# A nanobody against a secreted protein from Amycolatopsis

The starting design was a nanobody (VHH) that had no well-defined position on its target, a secreted protein/lipoprotein from Amycolatopsis. Every structure and binding outcome described here was predicted, and none was measured.

Target sequence: MTHHSTRFALAALATATGLGLSVSACSTHDSAAPTSSTPAPPPDPGTTTASPSDIAKQKATAAYLDMWEDVANVATTSDWQSPRLADHATGDALSVLSRQMYADHYNGLITKGKPVNTPVVQSVDSQDAPKTVMIRDCSDASNWLKYRADNGQLVDNESGGKHLITAEVKLAVDGAWRVTRFAIEGIGSC

Starting nanobody: QVQLVESGGGLVQAGGSLRLSCAASGSLSNIGFVGWYRQAPGKQRELVAAIFKSGKTPYADSVKGRFTISRDNAKNTVYLQMNSLKPGDTAVYYCNLLGGPNNYILDYWGQGTQVTVSS

The two are predicted to dock like this:
Amino acid sequence: MTHHSTRFALAALATATGLGLSVSACSTHDSAAPTSSTPAPPPDPGTTTASPSDIAKQKATAAYLDMWEDVANVATTSDWQSPRLADHATGDALSVLSRQMYADHYNGLITKGKPVNTPVVQSVDSQDAPKTVMIRDCSDASNWLKYRADNGQLVDNESGGKHLITAEVKLAVDGAWRVTRFAIEGIGSC
Amino acid sequence: QVQLVESGGGLVQAGGSLRLSCAASGSLSNIGFVGWYRQAPGKQRELVAAIFKSGKTPYADSVKGRFTISRDNAKNTVYLQMNSLKPGDTAVYYCNLLGGPNNYILDYWGQGTQVTVSS
Repeated sequence: MTHHSTRFALAALATATGLGLSVSACSTHDSAAPTSSTPAPPPDPGTTTASPSDIAKQKATAAYLDMWEDVANVATTSDWQSPRLADHATGDALSVLSRQMYADHYNGLITKGKPVNTPVVQSVDSQDAPKTVMIRDCSDASNWLKYRADNGQLVDNESGGKHLITAEVKLAVDGAWRVTRFAIEGIGSC
Repeated sequence: QVQLVESGGGLVQAGGSLRLSCAASGSLSNIGFVGWYRQAPGKQRELVAAIFKSGKTPYADSVKGRFTISRDNAKNTVYLQMNSLKPGDTAVYYCNLLGGPNNYILDYWGQGTQVTVSS
């Protein structure tokens, strides 16, 4: 007896089939939002039940944002061994985050603040069984700055700015969404 | 954007030397980390040598005393001098730069250069 991953899938199967109240909704495609004699409006995808694609977009976006929150938190001490770096990142993404923390640690640097992220989903690999979501984000790092750990001196001379980030977020075998890779463009790229 | 081009690989007999170069298309002034990695067939990519912004230059135990990393900022180039080469040093060698303005990680990799050490 599992704790509900199964019920999640079953609910999506049983009710979200666009059948709505059902059999007449099928023939209608005229599946009505109303329960009365109103003429059928065009259907709103996912208004009654979030589609698999909509769920994937939401979870992938949350994992993407949570990754940057994890990074911001770990960067306050540059603890490159923190297991929190892997909470929402894996693959190439985890590799570069870990190497950044390692470099900052050995350079005697910490980072304070956090970025302001405004991610937008670019694509989903499948409507029925999504496993990959691509995200585009104009990230503002203006107040996310590096300091010397030993004396608190600001060492980041170049003003923060806006950077375009593209990211790949994938559903892992354990059911979690994690960022697998990302690329950051230079200041002013957005 | 920084582009990296490795060169200097090739075939060499055990005991020989090679000097790898990693030429960058942009300035190295904001690089927090420059590293040489290698990957032998069927193995994970491993760090061989690095230069940190702090000046520290760690080496993998397997290459200590034989390999030397250095950089020439005027030429935007990083070098790996490899002496006393062994067959176990056979791999594709990659240059990696981490850095960029402020807090964003700009992670640059070269295409790699093959080093083959014959016995």

Residues are numbered sequentially along each chain, not by an antibody scheme. A script chose the mutations, and each trial was built on and compared with the best design so far, the incumbent.

## The CDR loops

In trial 1, the model indicated that G32I, in CDR1, left binding about where it was. The nanobody could not be placed reliably with either glycine or isoleucine, so there were no contacts to compare. The starting design remained the incumbent.

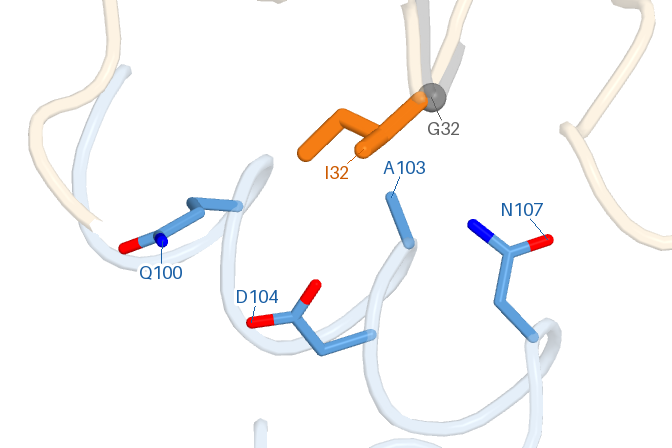
G32I near target Q100, A103, D104 and N107, with the old side chain in gray, the new one in orange and target residues in blue. Each close-up shows one of several predicted models, with close polar atoms joined by dashes; only those that persist from model to model count as bonds in the text.

Following Y104I in CDR3, the binder of trial 2 was predicted to bind far more tightly. A defined pose emerged, with I104 resting against target H163 and I187. A compact aliphatic side chain probably suited this patch better than a long aromatic one with a polar tip. Y104I was carried forward.

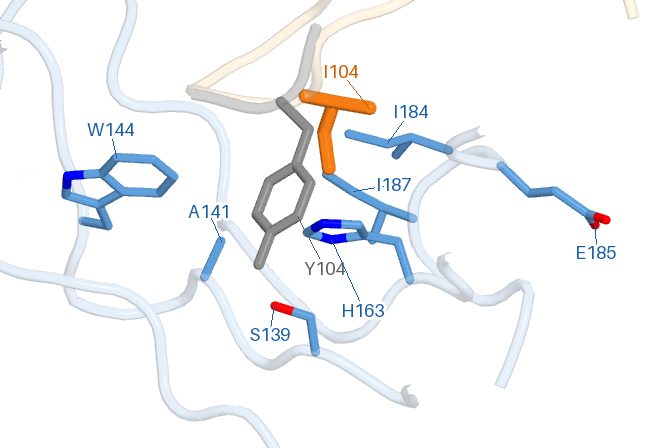
Y104I among target A141, W144, H163, I184 and I187.

With S54T in CDR2 and L98E in CDR3, the trial 3 binder fell far below the incumbent in the prediction. Binder S54 had hydrogen-bonded to the backbone of target Y106 and, through its own backbone, to target N107. Binder L98 had lain against target R99 and Q100. The double mutant had no dependable pose and was dropped. Burying a charge at 98 or crowding position 54 could each have been responsible.

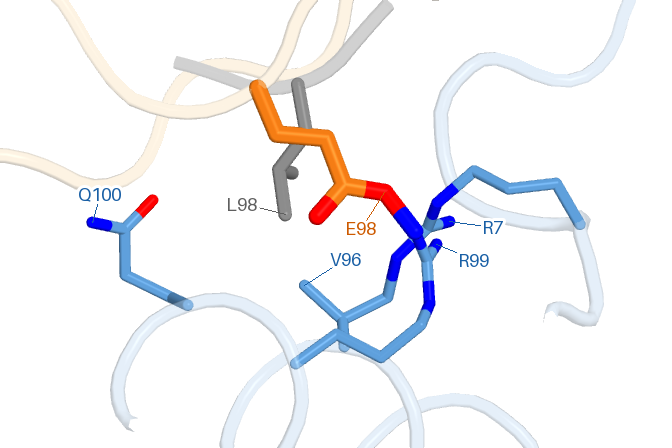
L98E with target V96, R99 and Q100.

## CDR3 residues 102 and 103, and CDR2 residue 53

In trial 4, the model found that N102G in CDR3 strengthened the interface. The asparagine had hydrogen-bonded to the backbone of target E158 and S159 and packed against G160, whereas the glycine only grazed target K146, D156, E158 and G160. These contacts did not explain the gain, though glycine may have let the loop turn with less strain. This variant became the incumbent.

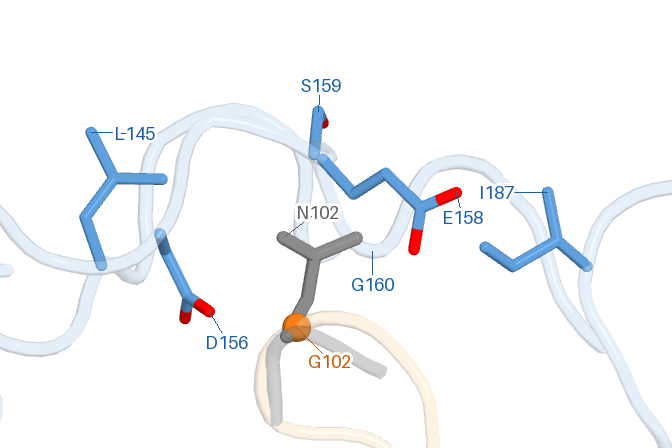
N102G beside target D156, E158, S159 and G160.

After K53S in CDR2, the binder of trial 5 was expected to bind less tightly. Residue 53 kept its backbone hydrogen bond to target N107, and the serine added a side-chain bond to it. But the pose moved: binder F52 came away from target N107, binder N103 lost its bond to target K146, and binder I105 left target W68. Those losses apparently outweighed the local gain, and K53 stayed.

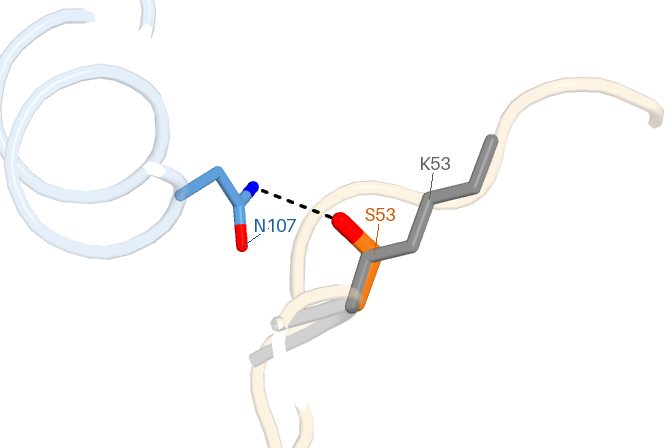
K53S and target N107, with the old binder laid onto the new pose.

With N103E in CDR3, the trial 6 binder was computed to underperform the incumbent by a wide margin. Binder N103 had hydrogen-bonded to target T111, K146 and the W144 backbone, while packing against W144 and K146. With glutamate, no reliable pose remained. Despite the nearby target lysine, a longer, charged side chain seemed a poor fit, and it was not kept.

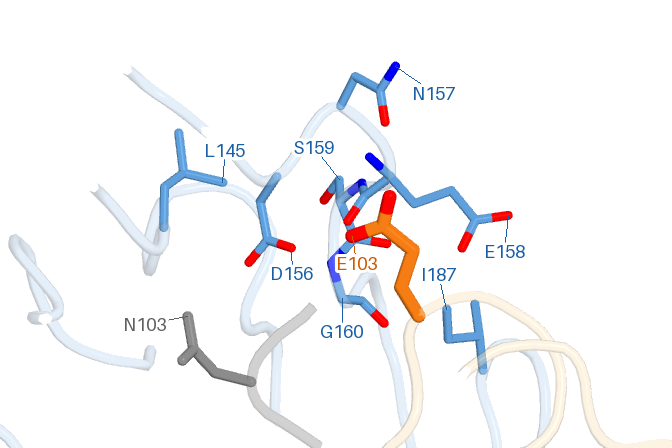
N103E laid onto the earlier design's pose, near target D156, N157, E158 and S159.

In trial 7, the model indicated that K53Q weakened the interface. The backbone bond to target N107 survived, and binder N30 gained a hydrogen bond to target D156, but binder F52 and L98 lost their packing against target N107 and Q100, respectively. Lysine was retained. Both replacements had removed its positive charge, although no side-chain contact showed why that should matter.

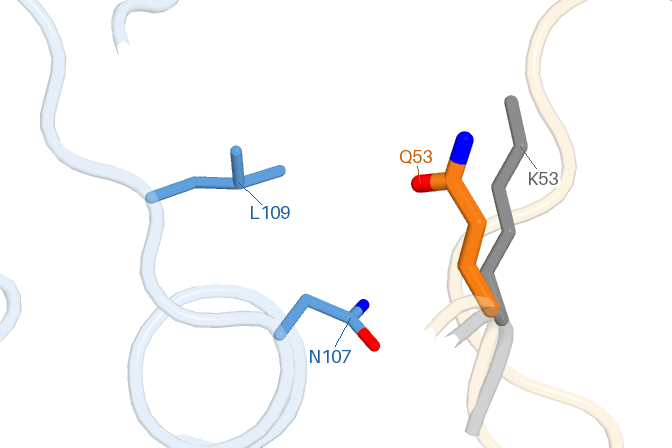
K53Q near target N107 and L109.

## Along the target helix and around W144

Following I105V in CDR3, the binder of trial 8 was predicted to bind far less tightly. Isoleucine had reached target W68 and Q100, whereas valine, one carbon smaller, reached only Q100. Binder F52 also lost contact with target N107, and binder I104 with target G160. The extra nonpolar reach probably helped seat CDR3, and I105 stayed.

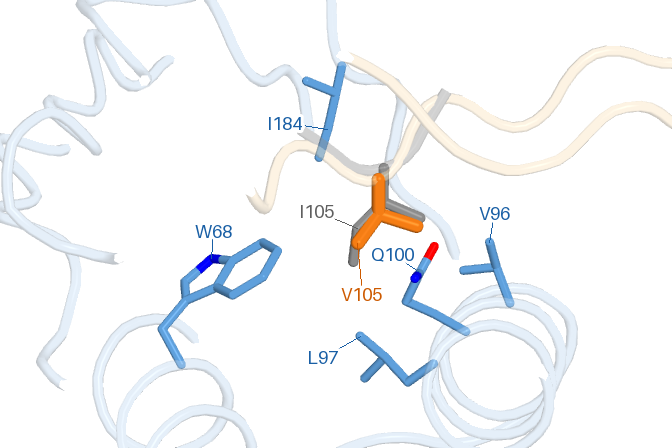
I105V among target W68, V96, L97, Q100 and I184.

With F52Y and P58T in CDR2, the trial 9 binder roughly matched the incumbent in predicted binding. Like the phenylalanine, Y52 lay against target Y102, A103 and Y106, though it no longer met N107. T58 brushed target Y106, where proline had made no consistent contact. Binder N103 lost its hydrogen bonds to target T111 and the W144 backbone, along with its packing against K146. The pair offered no net advantage and was set aside.

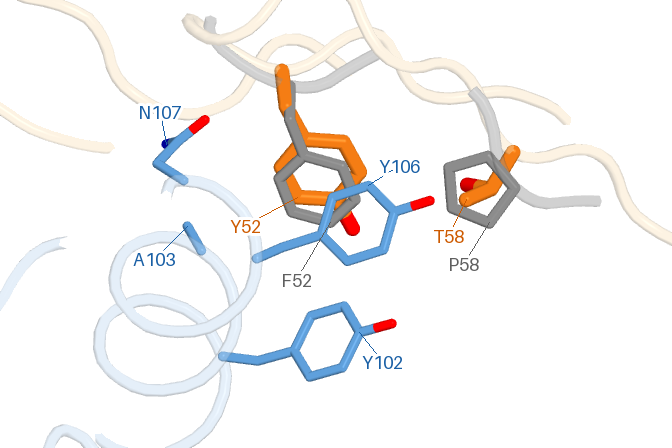
F52Y and P58T with target Y102, A103, Y106 and N107.

In trial 10, the model found that N103T strengthened the interface. Threonine gave up the asparagine's hydrogen bonds to target T111 and K146, but kept the bond to the W144 backbone and the packing against W144 and K146. The backbone of binder G102 now bonded to target K146. A short, neutral, branched side chain may have let the loop settle more comfortably. N103T joined the incumbent.

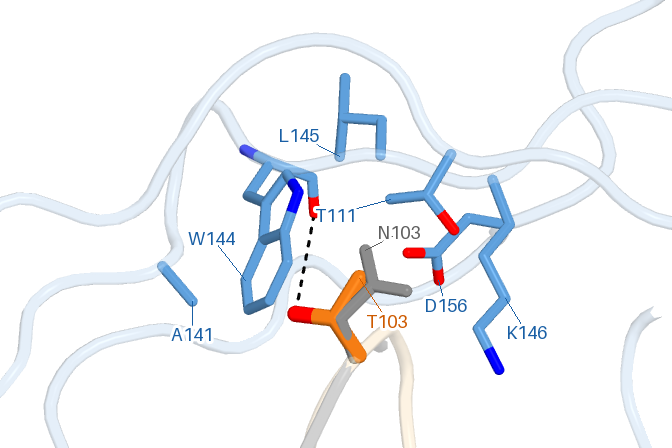
N103T beside target T111, W144 and K146.

Trial 11 repeated I105V on this new incumbent, and the binder was again expected to bind far less tightly. Here I105 had contacted target W68, Q100 and I184, and with valine the nanobody no longer had a defined position. A large penalty in both backgrounds suggested that this site needed the full length of isoleucine.

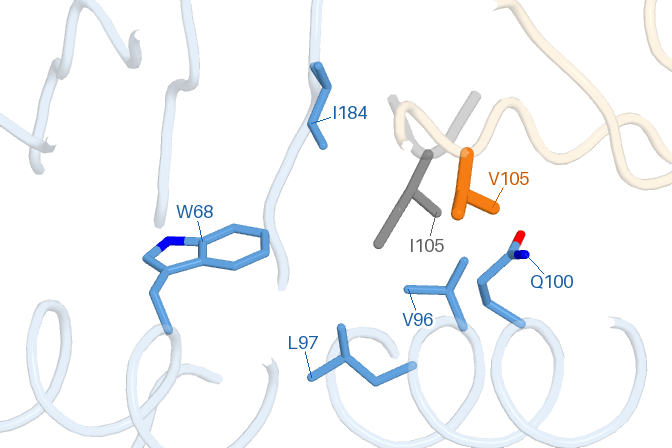
I105V with target W68, Q100 and I184.

## CDR1 and its neighboring loops

With G32L in place, the trial 12 binder underperformed the incumbent in the prediction. Leucine preserved the glycine's backbone hydrogen bond to target N107, but the nanobody shifted. Binder S54 and L98 lost their packing against target N107 and Q100, respectively, and binder G102 lost its bond to target K146. There was probably little room for a side chain here, a constraint that G32I could not have revealed before a pose existed. G32 was kept.

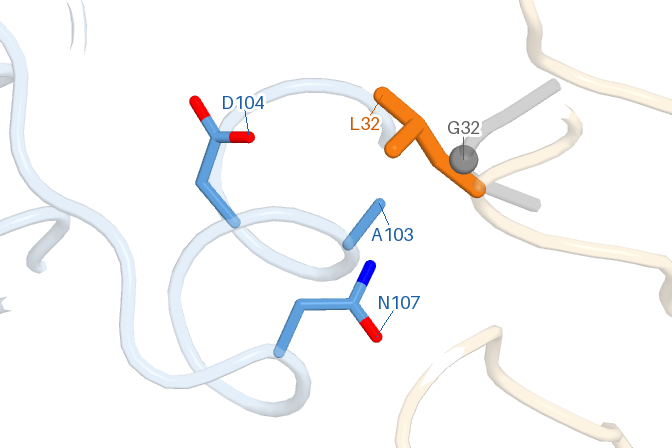
G32L near target A103, D104 and N107.

In trial 13, the model indicated that G32Y with S54D greatly weakened the interface. Binder G32 and S54 had both hydrogen-bonded to target N107 through their backbones, and S54 had also bonded to the target Y106 backbone. The variant could not be placed reliably and was dropped. Tyrosine may have crowded the helix, and aspartate cannot donate a hydrogen bond as the serine hydroxyl does, but the effects were not separable.

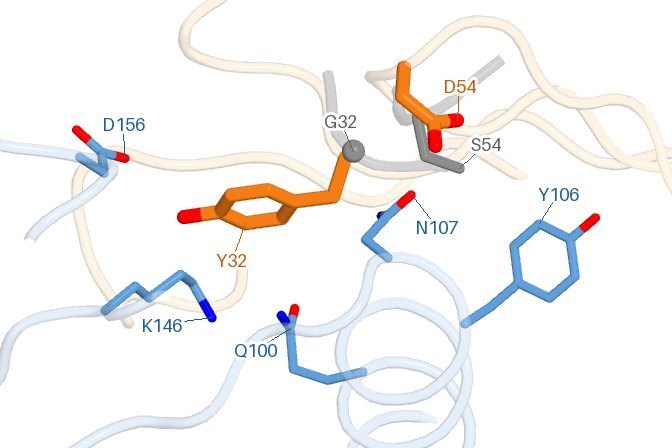
G32Y and S54D with target Q100, Y106, N107, K146 and D156.

Following F33M in CDR1 and T103R in CDR3, the binder of trial 14 was predicted to bind less tightly. Methionine covered target Y102 and A103 as phenylalanine had. Arginine kept the threonine's contacts with target W144, lost K146, and added bonding and packing at A141 and a salt bridge with D156. Binder S54 gained a hydrogen bond to target N107. However, binder P101, I104 and L106 came away from target I187, G160 and I184, respectively. The long arginine may have disturbed CDR3 packing, though it was not tested alone. The incumbent stood.

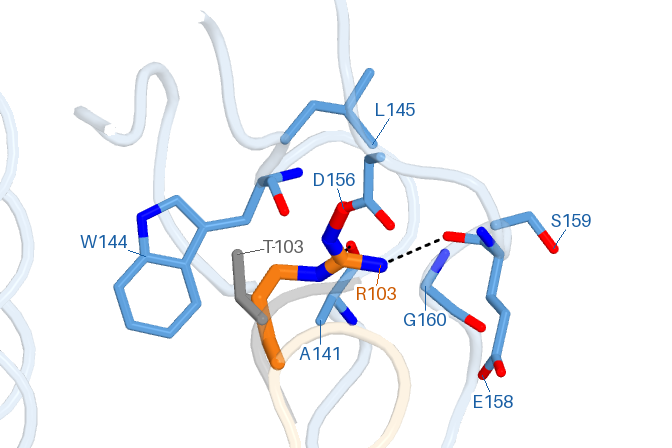
T103R among target A141, W144, D156 and G160.

With F33M and F52M in place, the trial 15 binder was computed to outperform the incumbent. M33 retained target Y102 and A103, while M52 retained Y102, A103 and Y106 but not N107. Binder Y37, in the framework, now met target R99, binder P58 met target Y102, and binder S54 gained a hydrogen bond to target N107. In exchange, binder T103 lost its bond to the target W144 backbone, and binder L106 left target I184. Flexible methionines may have fitted the helix more closely than rigid rings, but neither could be credited alone. Both were carried forward.

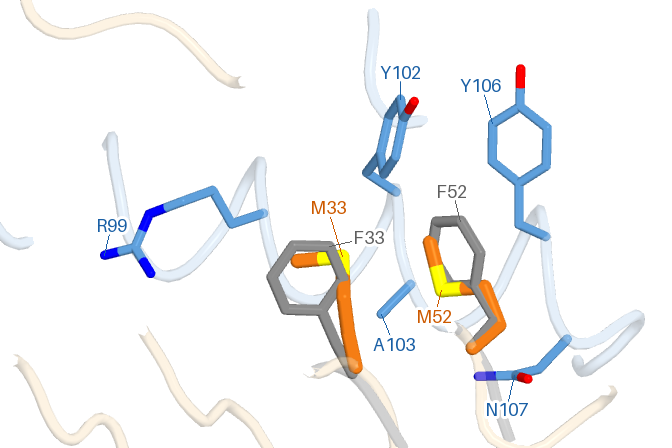
F52M and F33M with target R99, Y102, A103, Y106 and N107.

In trial 16, the model found that M52F with T103G weakened the interface. Phenylalanine touched the same target residues as methionine, while glycine traded the threonine's packing against target W144 and K146 for a backbone-to-backbone bond with W144. The pose moved, and CDR3 gained contacts with target A141, D156 and G160. Meanwhile binder Y37, L47 and K56 lost target R99, Y102 and Y106, respectively. The new loop contacts apparently did not repay the losses along the helix, and neither mutation was kept.

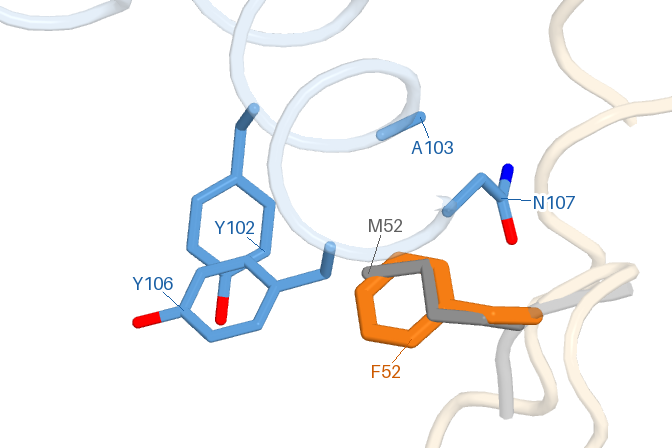
M52F beside target Y102, A103, Y106 and N107.

## The interface as a whole

The best design came from trial 15 and carried F33M, F52M, N102G, N103T and Y104I. It had a confidently modelled interface and was predicted to bind far better than the start.

Final nanobody: QVQLVESGGGLVQAGGSLRLSCAASGSLSNIGMVGWYRQAPGKQRELVAAIMKSGKTPYADSVKGRFTISRDNAKNTVYLQMNSLKPGDTAVYYCNLLGGPGTIILDYWGQGTQVTVSS

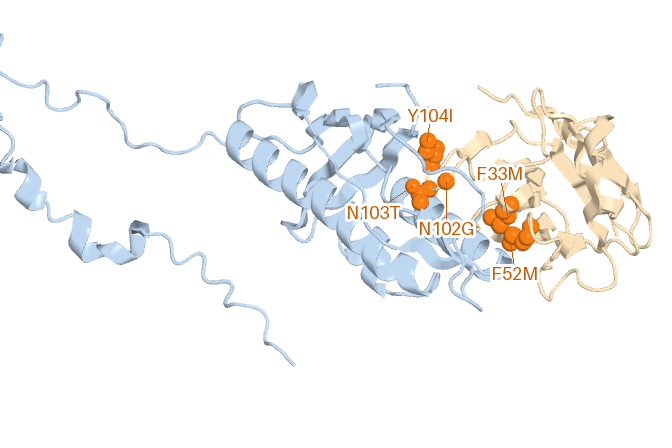
The final complex, with the target in pale blue, the binder in pale orange and side chains that differ from the start as orange spheres.

The predictions favored aliphatic packing from CDR3: binder I104 against target G160, H163, I184 and I187, and binder I105 against target Q100 and I184. Beside these, they preferred glycine at 102, whose backbone bonded to target K146 and E158, and a small, neutral threonine at 103 against target W144 and K146.

Along the target helix, they favored the binder's M33 and M52 together over target Y102 and A103, with binder G32, K53 and S54 hydrogen-bonding to target N107. Target R99 was held by binder Y37, L98 and W109 and a salt bridge from binder D107, although none of these was tested alone.

On the binder, the predictions argued against tyrosine at 104, valine at 105, glutamate at 103, bulk at 32, and serine or glutamine at 53. Arginine or glycine at 103, glutamate at 98 and replacements of S54 were also suspect, but were tried only alongside other mutations. Added hydrogen bonds generally did not help when packing elsewhere was lost and not replaced along the same surface.